User: The target is a histidine triad (HIT) protein from Methylococcaceae: MTTTFQLHPRLKEDCIAIGRFDLCQLLMMNDSQYPWFILVPERADIKEIYQLSKSERHTLTEESSYLAENLATLYEADKMNIAAIGNLVPQLHIHHIVRYQSDKAWPAPVWGRFAAVPYTQQQIIDNIALVQRAVKNIMCTCF
The starting design is a 65-residue minibinder: RKIIWAVIFKADEPNPENPGELLLAVLLFVKDEGSDDFPEPELPPVLAPTEEEAKAIVRAARAAQ

Predicted complex (target, then binder):
């Protein structure tokens, strides 16, 4: 049993770590088709929400709600999609996806629709700057 | 004093030490401690060939404060 949290390799490969809250790392999915962010509770061996303590589940809900509200405002969302889908990546991670009625996949979930389109470097810089300005309580990335 | 946030991501440039891999870009955001100003990115990002070197860049920037 490890006491050390490690981000799953697939999340590390597919996402950019852009900050953290008290409990969760905040990642941005490298898919420019949707503003797509992921919270990962920094706790070892957690696959499901029910494995977190009561206080940790409360904190997760608060961080998720705060993130979703700020993303919706920042990106002028038509809707937020929030999901935990762990068939390929069992480590608990919660998707927060800004959706527009005009987006490529609307009204379907984004999974299984289109191959990811990576951000350009300038797009990465621009989006991270926007999020850093909107989500003021992000601590430094995990260093 | 300044507060420094860092984001590390794959740059668009090949890693000369490992041509099948990309360099890492280290993007620093800086603001004055206690300010209500938004953090501003320092551009261009600093390039690093490894995660360890990228993290060292961040540590050096913070230590300079």
């Amino acid at each position: 049993m490890t006491t050390t949290f490690q981000l799953h390799p697939r999340l590390k490969e597919d996402c950019i770590a852009i900050g953290r809250f008290d409990l969760c790392q905040l990642l941005m999915m490298n898919d420019s088709q949707y503003p797509w962010f992921i919270l990962v509770p920094e706790r070892a061996d957690i696959k499901e929400i029910y494995q977190l303590s009561k206080s940790e589940r409360h904190t997760l809900t608060e961080e998720s709600s705060y993130l979703a509200e700020n993303l919706a405002t920042l990106y002028e969302a038509d809707k937020m999609n929030i999901a935990a889908i762990g068939n390929l990546v069992p480590q608990l991670h919660i998707h927060h996806i800004v959706r527009y009625q005009s987006d490529k996949a609307w009204p379907a979930p984004v999974w299984g629709r289109f191959a990811a389109v990576p951000y350009t470097q300038q797009q990465i810089i621009d989006n991270i700057a926007l999020v850093q300005r909107a989500v003021k309580n992000i601590m430094c990335t995990c260093f | 004093r300044k507060i420094i946030w860092a984001v590390i991501f794959k740059a668009d440039e090949p890693n000369p030490e490992n041509p099948g891999e990309l360099l890492l870009a280290v993007l620093l955001f800086v603001k004055d401690e206690g300010s209500d100003d938004f953090p501003e990115p320092e551009l261009p990002p600093v390039l690093a060939p490894t995660e360890e070197e990228a993290k060292a860049i961040v540590r050096a920037a913070r230590a300079a404060q």
Where do they meet?

Advisor: The binder's first strand runs past the target's Ile16, Ile18 and C-terminal tail. Its second strand and a loop cover the target helix bearing Ile125 and Arg133, while its helix reaches target Phe143. Structures and outcomes alike are computed, with each effect judged by comparing modelled interfaces. Every candidate is set against the parent, the best design so far.

User: Would W5Q, in the first strand, change how the binder holds the target?

Advisor: Essentially no change is predicted, so the parent stays. Trp5 packs against target Met139 and Cys140, while glutamine keeps only Met139. A new hydrogen bond from binder Arg62 to the backbone of target Phe143 may compensate.

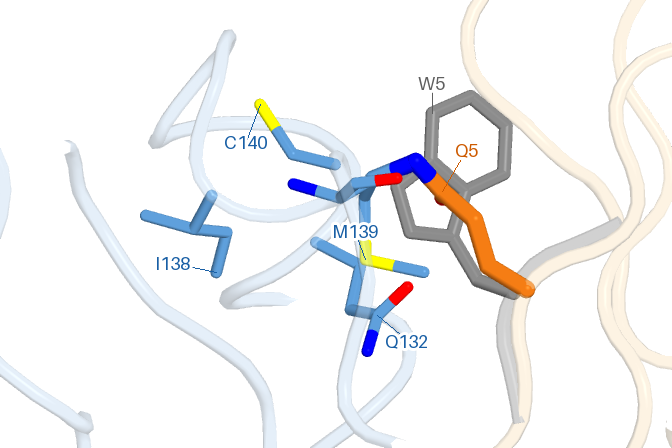
W5Q near target Met139 and Cys140, with the old side chain gray, the new one orange and target residues blue. These views use one predicted model apiece and draw its polar contacts as dashes; the text counts only contacts that most of the models share.

User: Tighter or looser binding after V7A, in the same strand?

Advisor: Looser, by prediction, so it is dropped. Val7 rests on target Ile18 and Ile128, and with alanine the complex cannot be placed reliably. A lone methyl probably underfills this hydrophobic spot.

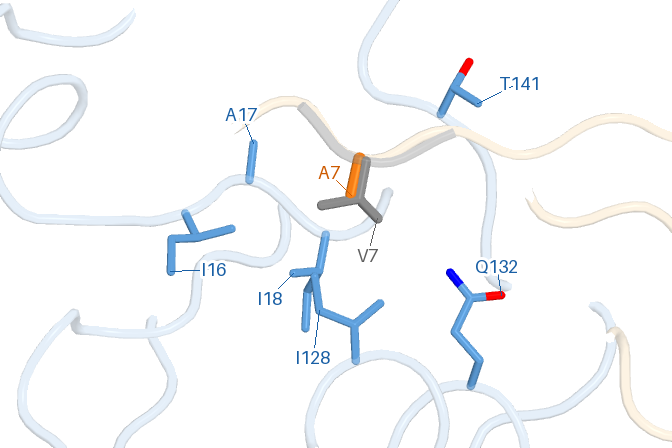
V7A near target Ile18 and Ile128.

User: Does R62F, in the helix, compromise binding?

Advisor: No, it is a large predicted improvement and becomes the parent. Arg62 only grazes target Phe143, whereas phenylalanine packs against it, suggesting that the tail favors a nonpolar ring. Binder Trp5 and Pro41 also gain packing, though Val7 leaves target Ile18.

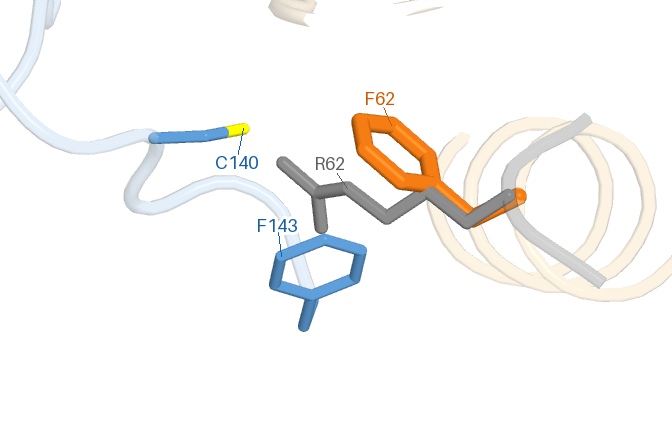
R62F beside target Cys140 and Phe143.

User: What is the impact of W5Q+L43E on binding strength?

Advisor: Predicted strength increases, making this the parent. Gln5 sheds some of tryptophan's packing but keeps a hydrogen bond to the target backbone at Ile18 and adds one at Met139. In the loop, Glu43 retains leucine's contact with target Ile125 and hydrogen-bonds to target Gln122. Neither replacement is tested alone on this parent, so the credit cannot be divided.

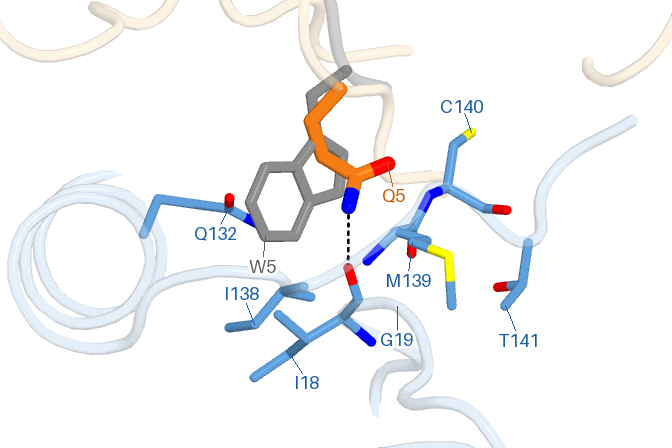
W5Q with target Ile18, Gln132, Met139 and Cys140.

User: Is F38L, in the loop, a neutral change?

Advisor: No, it is predicted to be detrimental and is set aside. Both side chains lie against target Arg133. Binder Phe9 loses contact with target Ile125, but the local contacts offer no explanation.

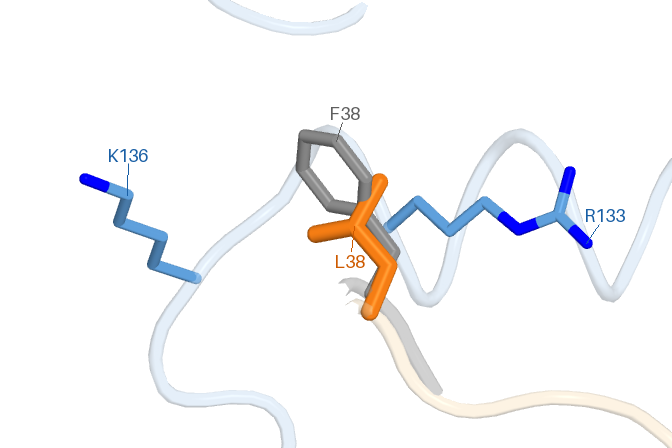
F38L near target Arg133 and Lys136.

User: Categorise F62L: affinity-enhancing, affinity-reducing or affinity-neutral.

Advisor: Affinity-reducing in the model, so Phe62 stays. In this parent the ring packs on target Cys140, while leucine finds no stable partner. Binder Gln5 also loses its hold on target Met139 and Cys140. Hydrophobicity alone seems insufficient without the ring's reach.

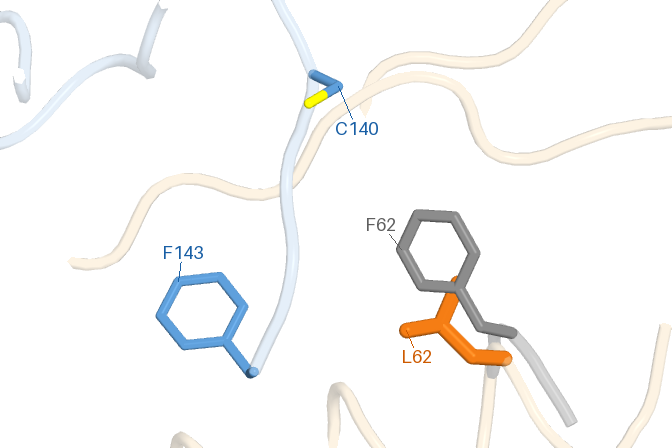
F62L beside target Cys140 and Phe143.

User: Would Q5I bind any differently from the parent?

Advisor: Yes, far more weakly by prediction, so Gln5 stays. Isoleucine touches only target Gln132, giving up Cys140 and the hydrogen bonds to Ile18 and Met139. Glutamine and tryptophan both have a side-chain hydrogen-bond donor, and isoleucine's lack of one may be the problem.

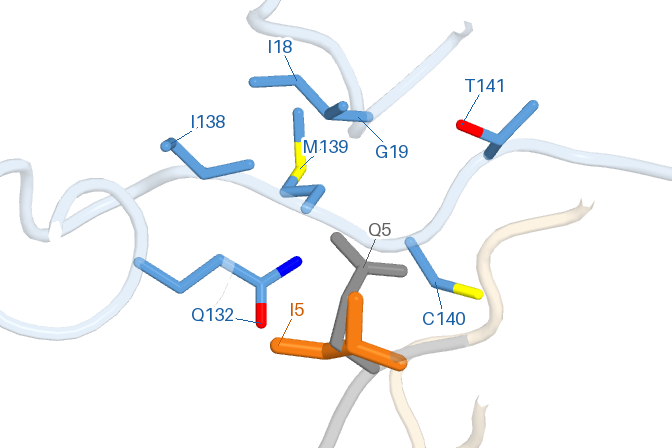
Q5I among target Ile18, Gln132, Met139 and Cys140.

User: Tighter or looser after V58M+R59L, both in the helix?

Advisor: Looser is the prediction, and neither is kept. Val58 and Arg59 both pack against target Phe143. Met58 merely brushes target Cys142, and Leu59 makes no lasting contact. Losing that packing probably matters, though either replacement could be responsible.

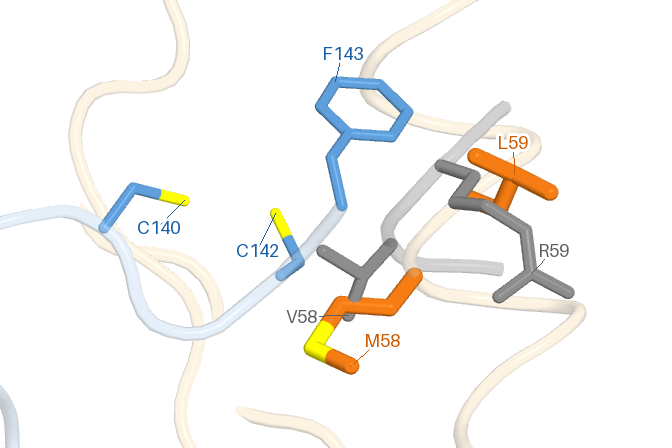
V58M+R59L near target Cys142 and Phe143.

User: Does F9K, in the first strand, compromise binding?

Advisor: Yes, severely in the prediction, so it is discarded. Phe9 nestles among target Ile16, Gln121, Ile124 and Ile125, and lysine yields no dependable binding arrangement. A charge is probably costly in such a nonpolar patch.

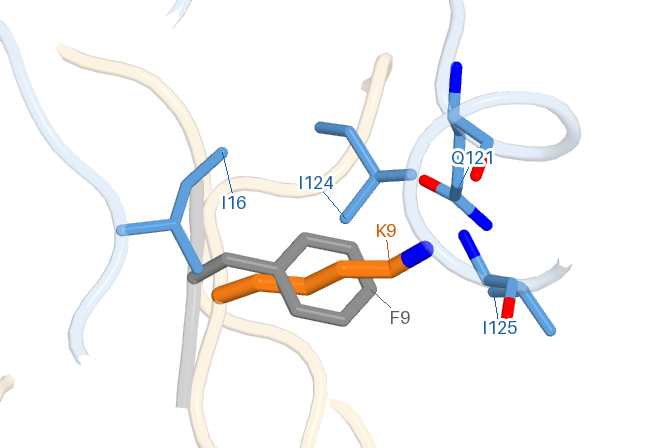
F9K overlaid on the parent's pose, with target Ile16, Gln121, Ile124 and Ile125.

User: How does F38Y affect binding strength?

Advisor: Predicted strength is about the same, and the parent stands. Tyrosine keeps the ring against target Arg133 and adds contact with target Lys136. Binder Glu40 forms a salt bridge with Arg133, but these additions bring no clear gain.

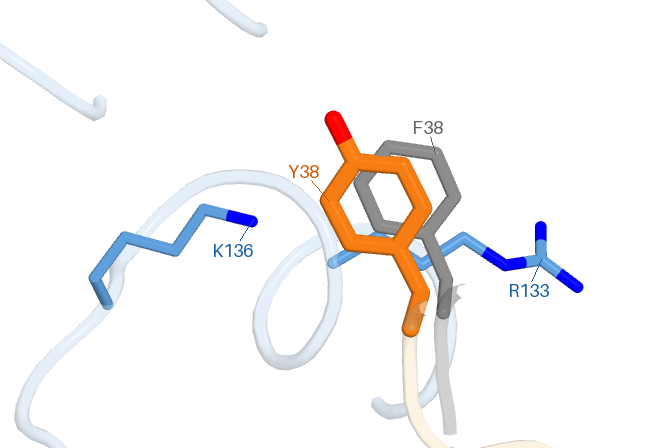
F38Y near target Arg133 and Lys136.

User: Is P41M, in the loop, neutral?

Advisor: No, it is predicted to be highly detrimental, so Pro41 stays. Proline touches target Ile125 and Ala129, methionine only Ile125. Binder Glu43 also loses both its partners, suggesting that proline's rigidity positions the loop.

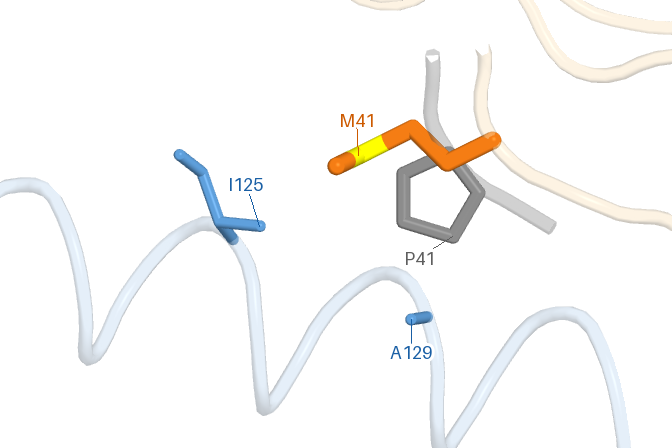
P41M against target Ile125 and Ala129.

User: Which category does F38Y+E43D fall into?

Advisor: Predicted affinity-reducing, so it is not kept. Tyr38 still rests on target Arg133, but Asp43 loses the hydrogen bond to target Gln122 and hardly reaches Ile125. Since F38Y alone is about neutral, aspartate's shorter side chain is the likely cause.

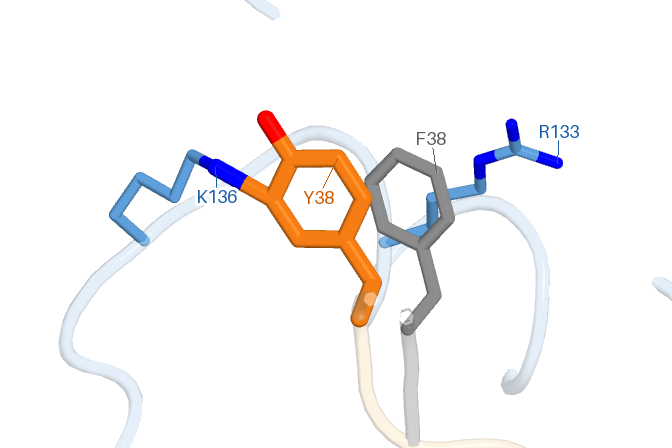
F38Y with target Arg133 and Lys136.

User: Would L27Q, in the second strand, alter binding?

Advisor: Essentially not, by prediction, and Leu27 remains. Glutamine packs on target Ile125 as leucine does. Binder Pro41 and Glu43 lose some packing without evident cost, so position 27 seems to tolerate a polar side chain.

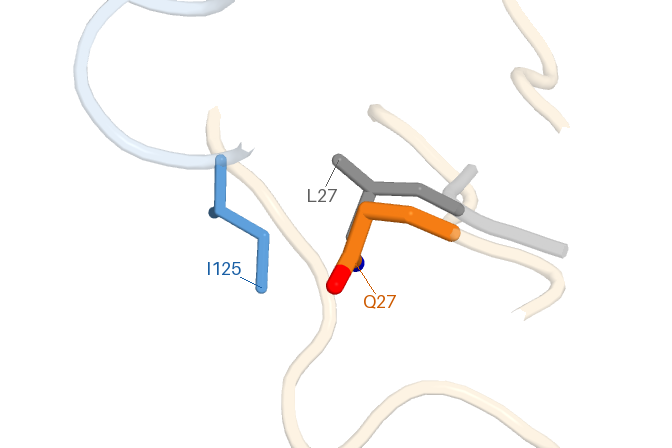
L27Q against target Ile125.

User: Tighter or looser with A6K+F38D, in the first strand and loop?

Advisor: Much looser in the model, so both are dropped. In the parent, Ala6 skims target Cys140 and Phe38 lies on target Arg133. The candidate has no trustworthy bound structure. Lysine may crowd the tail, but its effect cannot be separated from aspartate's.

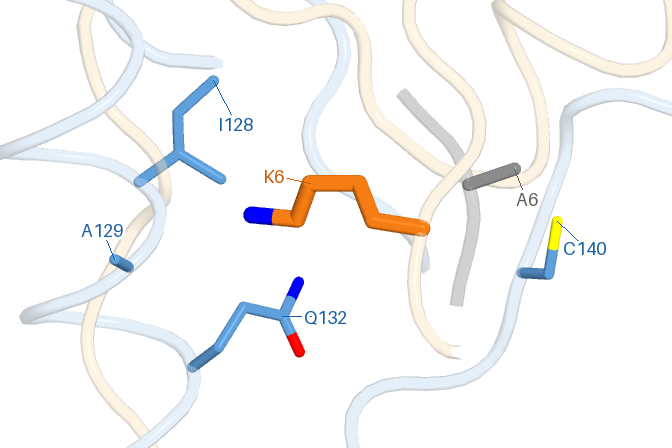
A6K overlaid on the parent's pose, near target Gln132 and Cys140.

User: Does E43K compromise binding?

Advisor: Yes, it is predicted to, so Glu43 stays. Lysine scarcely meets target Gln122 or Ile125, and binder Asp12 loses its hydrogen bond to the backbone of target Gln121. Together with the aspartate result, this suggests that both glutamate's length and its carboxylate count.

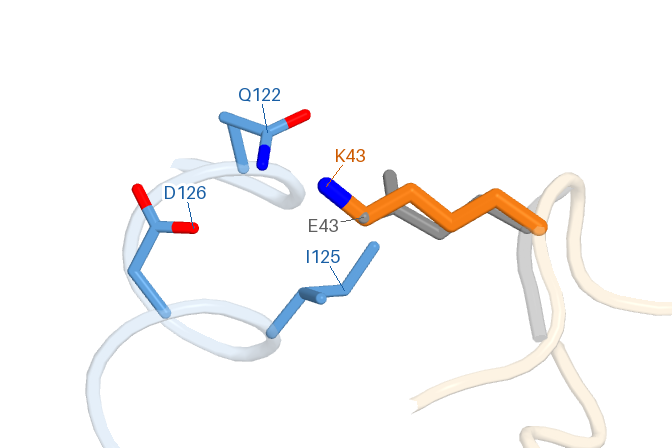
E43K near target Gln122, Ile125 and Asp126.

User: What does F38A do to binding strength?

Advisor: Predicted strength increases, and this becomes the parent. Alanine still touches target Arg133, and binder Glu40 forms a salt bridge with that arginine. The bridge also appears in neutral and weaker candidates, however, so the contacts leave the gain unexplained.

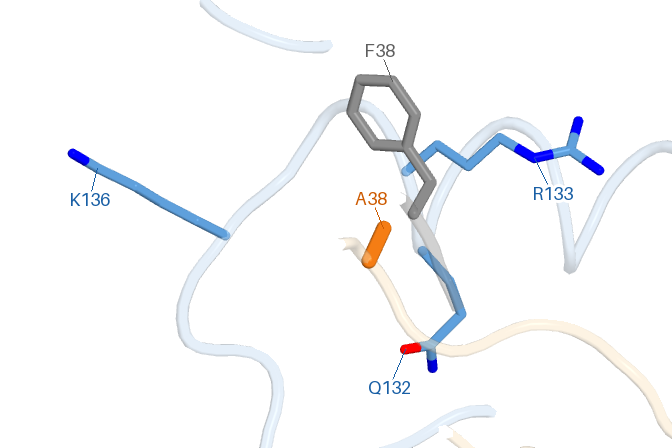
F38A near target Gln132, Arg133 and Lys136.

User: Is P45D, in the loop, neutral?

Advisor: No, the prediction is strongly detrimental, and Pro45 stays. Proline packs on target Ile125, while aspartate leaves the binder's placement uncertain. It probably loosens the loop and puts a charge against a hydrophobic surface.

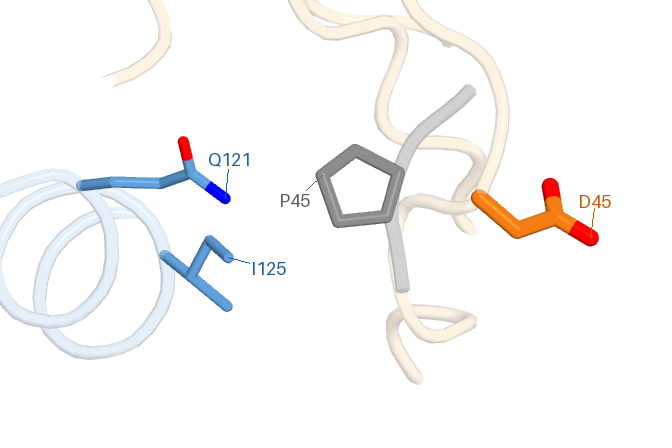
P45D overlaid on the parent's pose, with target Gln121 and Ile125.

User: How would you categorise A6I?

Advisor: Strongly affinity-reducing by prediction, so Ala6 stays. Alanine lightly touches target Cys140 and Phe143. Isoleucine packs on Cys140, but binder Gln5 and Phe62 both lose that residue, suggesting that the added bulk displaces the tail.

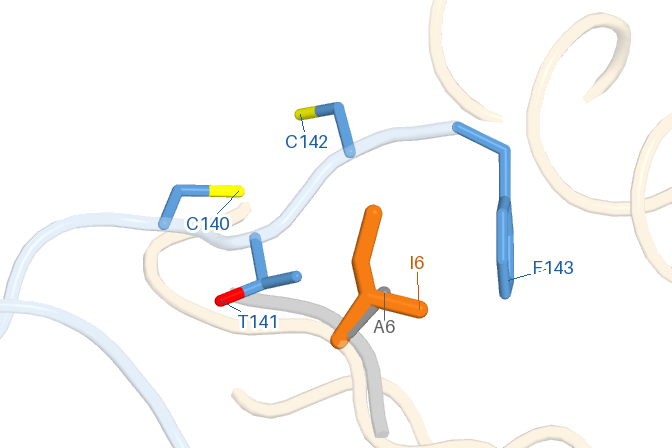
A6I beside target Cys140 and Phe143.

User: Would F62R bind any differently from the parent?

Advisor: Yes, it is predicted to bind far more weakly and is not kept. Phe62 packs on target Cys140, whereas arginine only brushes Cys140 and Thr141, and binder Phe9 slips off target Ile125. This mirrors the earlier gain from R62F.

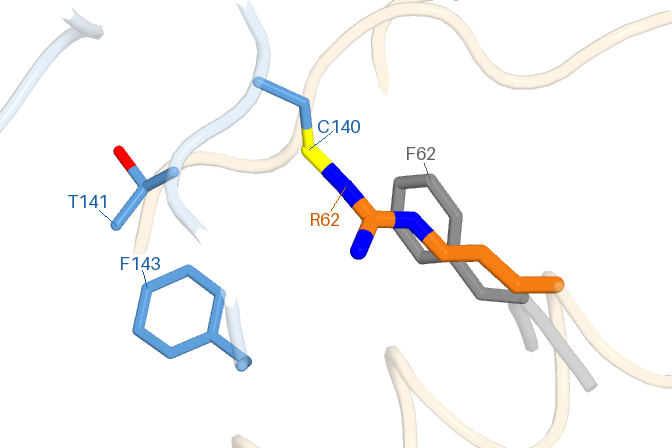
F62R near target Cys140, Thr141 and Phe143.

User: Which design is best overall?

Advisor: The one carrying W5Q+F38A+L43E+R62F, which has a confidently modelled interface and is predicted to bind far better than the start: RKIIQAVIFKADEPNPENPGELLLAVLLFVKDEGSDDAPEPEEPPVLAPTEEEAKAIVRAAFAAQ

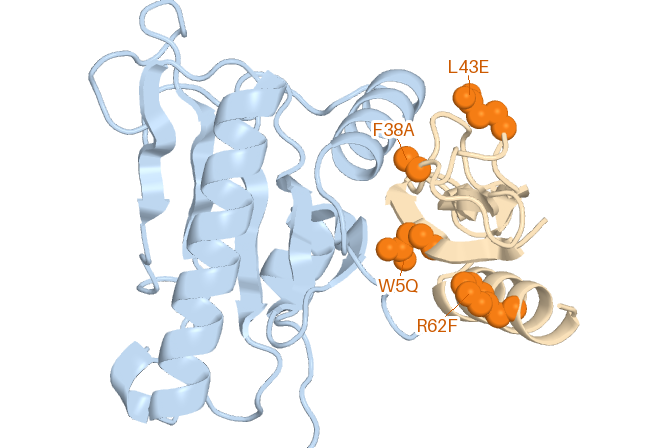
The final complex, with the target pale blue, the binder pale orange and side chains that differ from the start as orange spheres.

User: What does this target want from a binder?

Advisor: The predictions favor hydrophobic cover for the target's isoleucines: binder Val7 on Ile18 and Ile128, Phe9 on Ile16, Ile124 and Ile125, and Pro41 and Pro45 on Ile125. At the target's tail, they favor an aromatic ring at binder position 62, a hydrogen-bonding side chain such as Gln5, a small Ala6, and keeping the Val58 and Arg59 pair. Binder Glu43 suits target Gln122, alanine does best of those tried at binder position 38, and position 27 accepts leucine or glutamine.

They disfavor shrinking Val7, enlarging Ala6, replacing either of those prolines, and introducing lysine at binder position 9, isoleucine at 5, leucine at 38, aspartate or lysine at 43, or leucine or arginine at 62.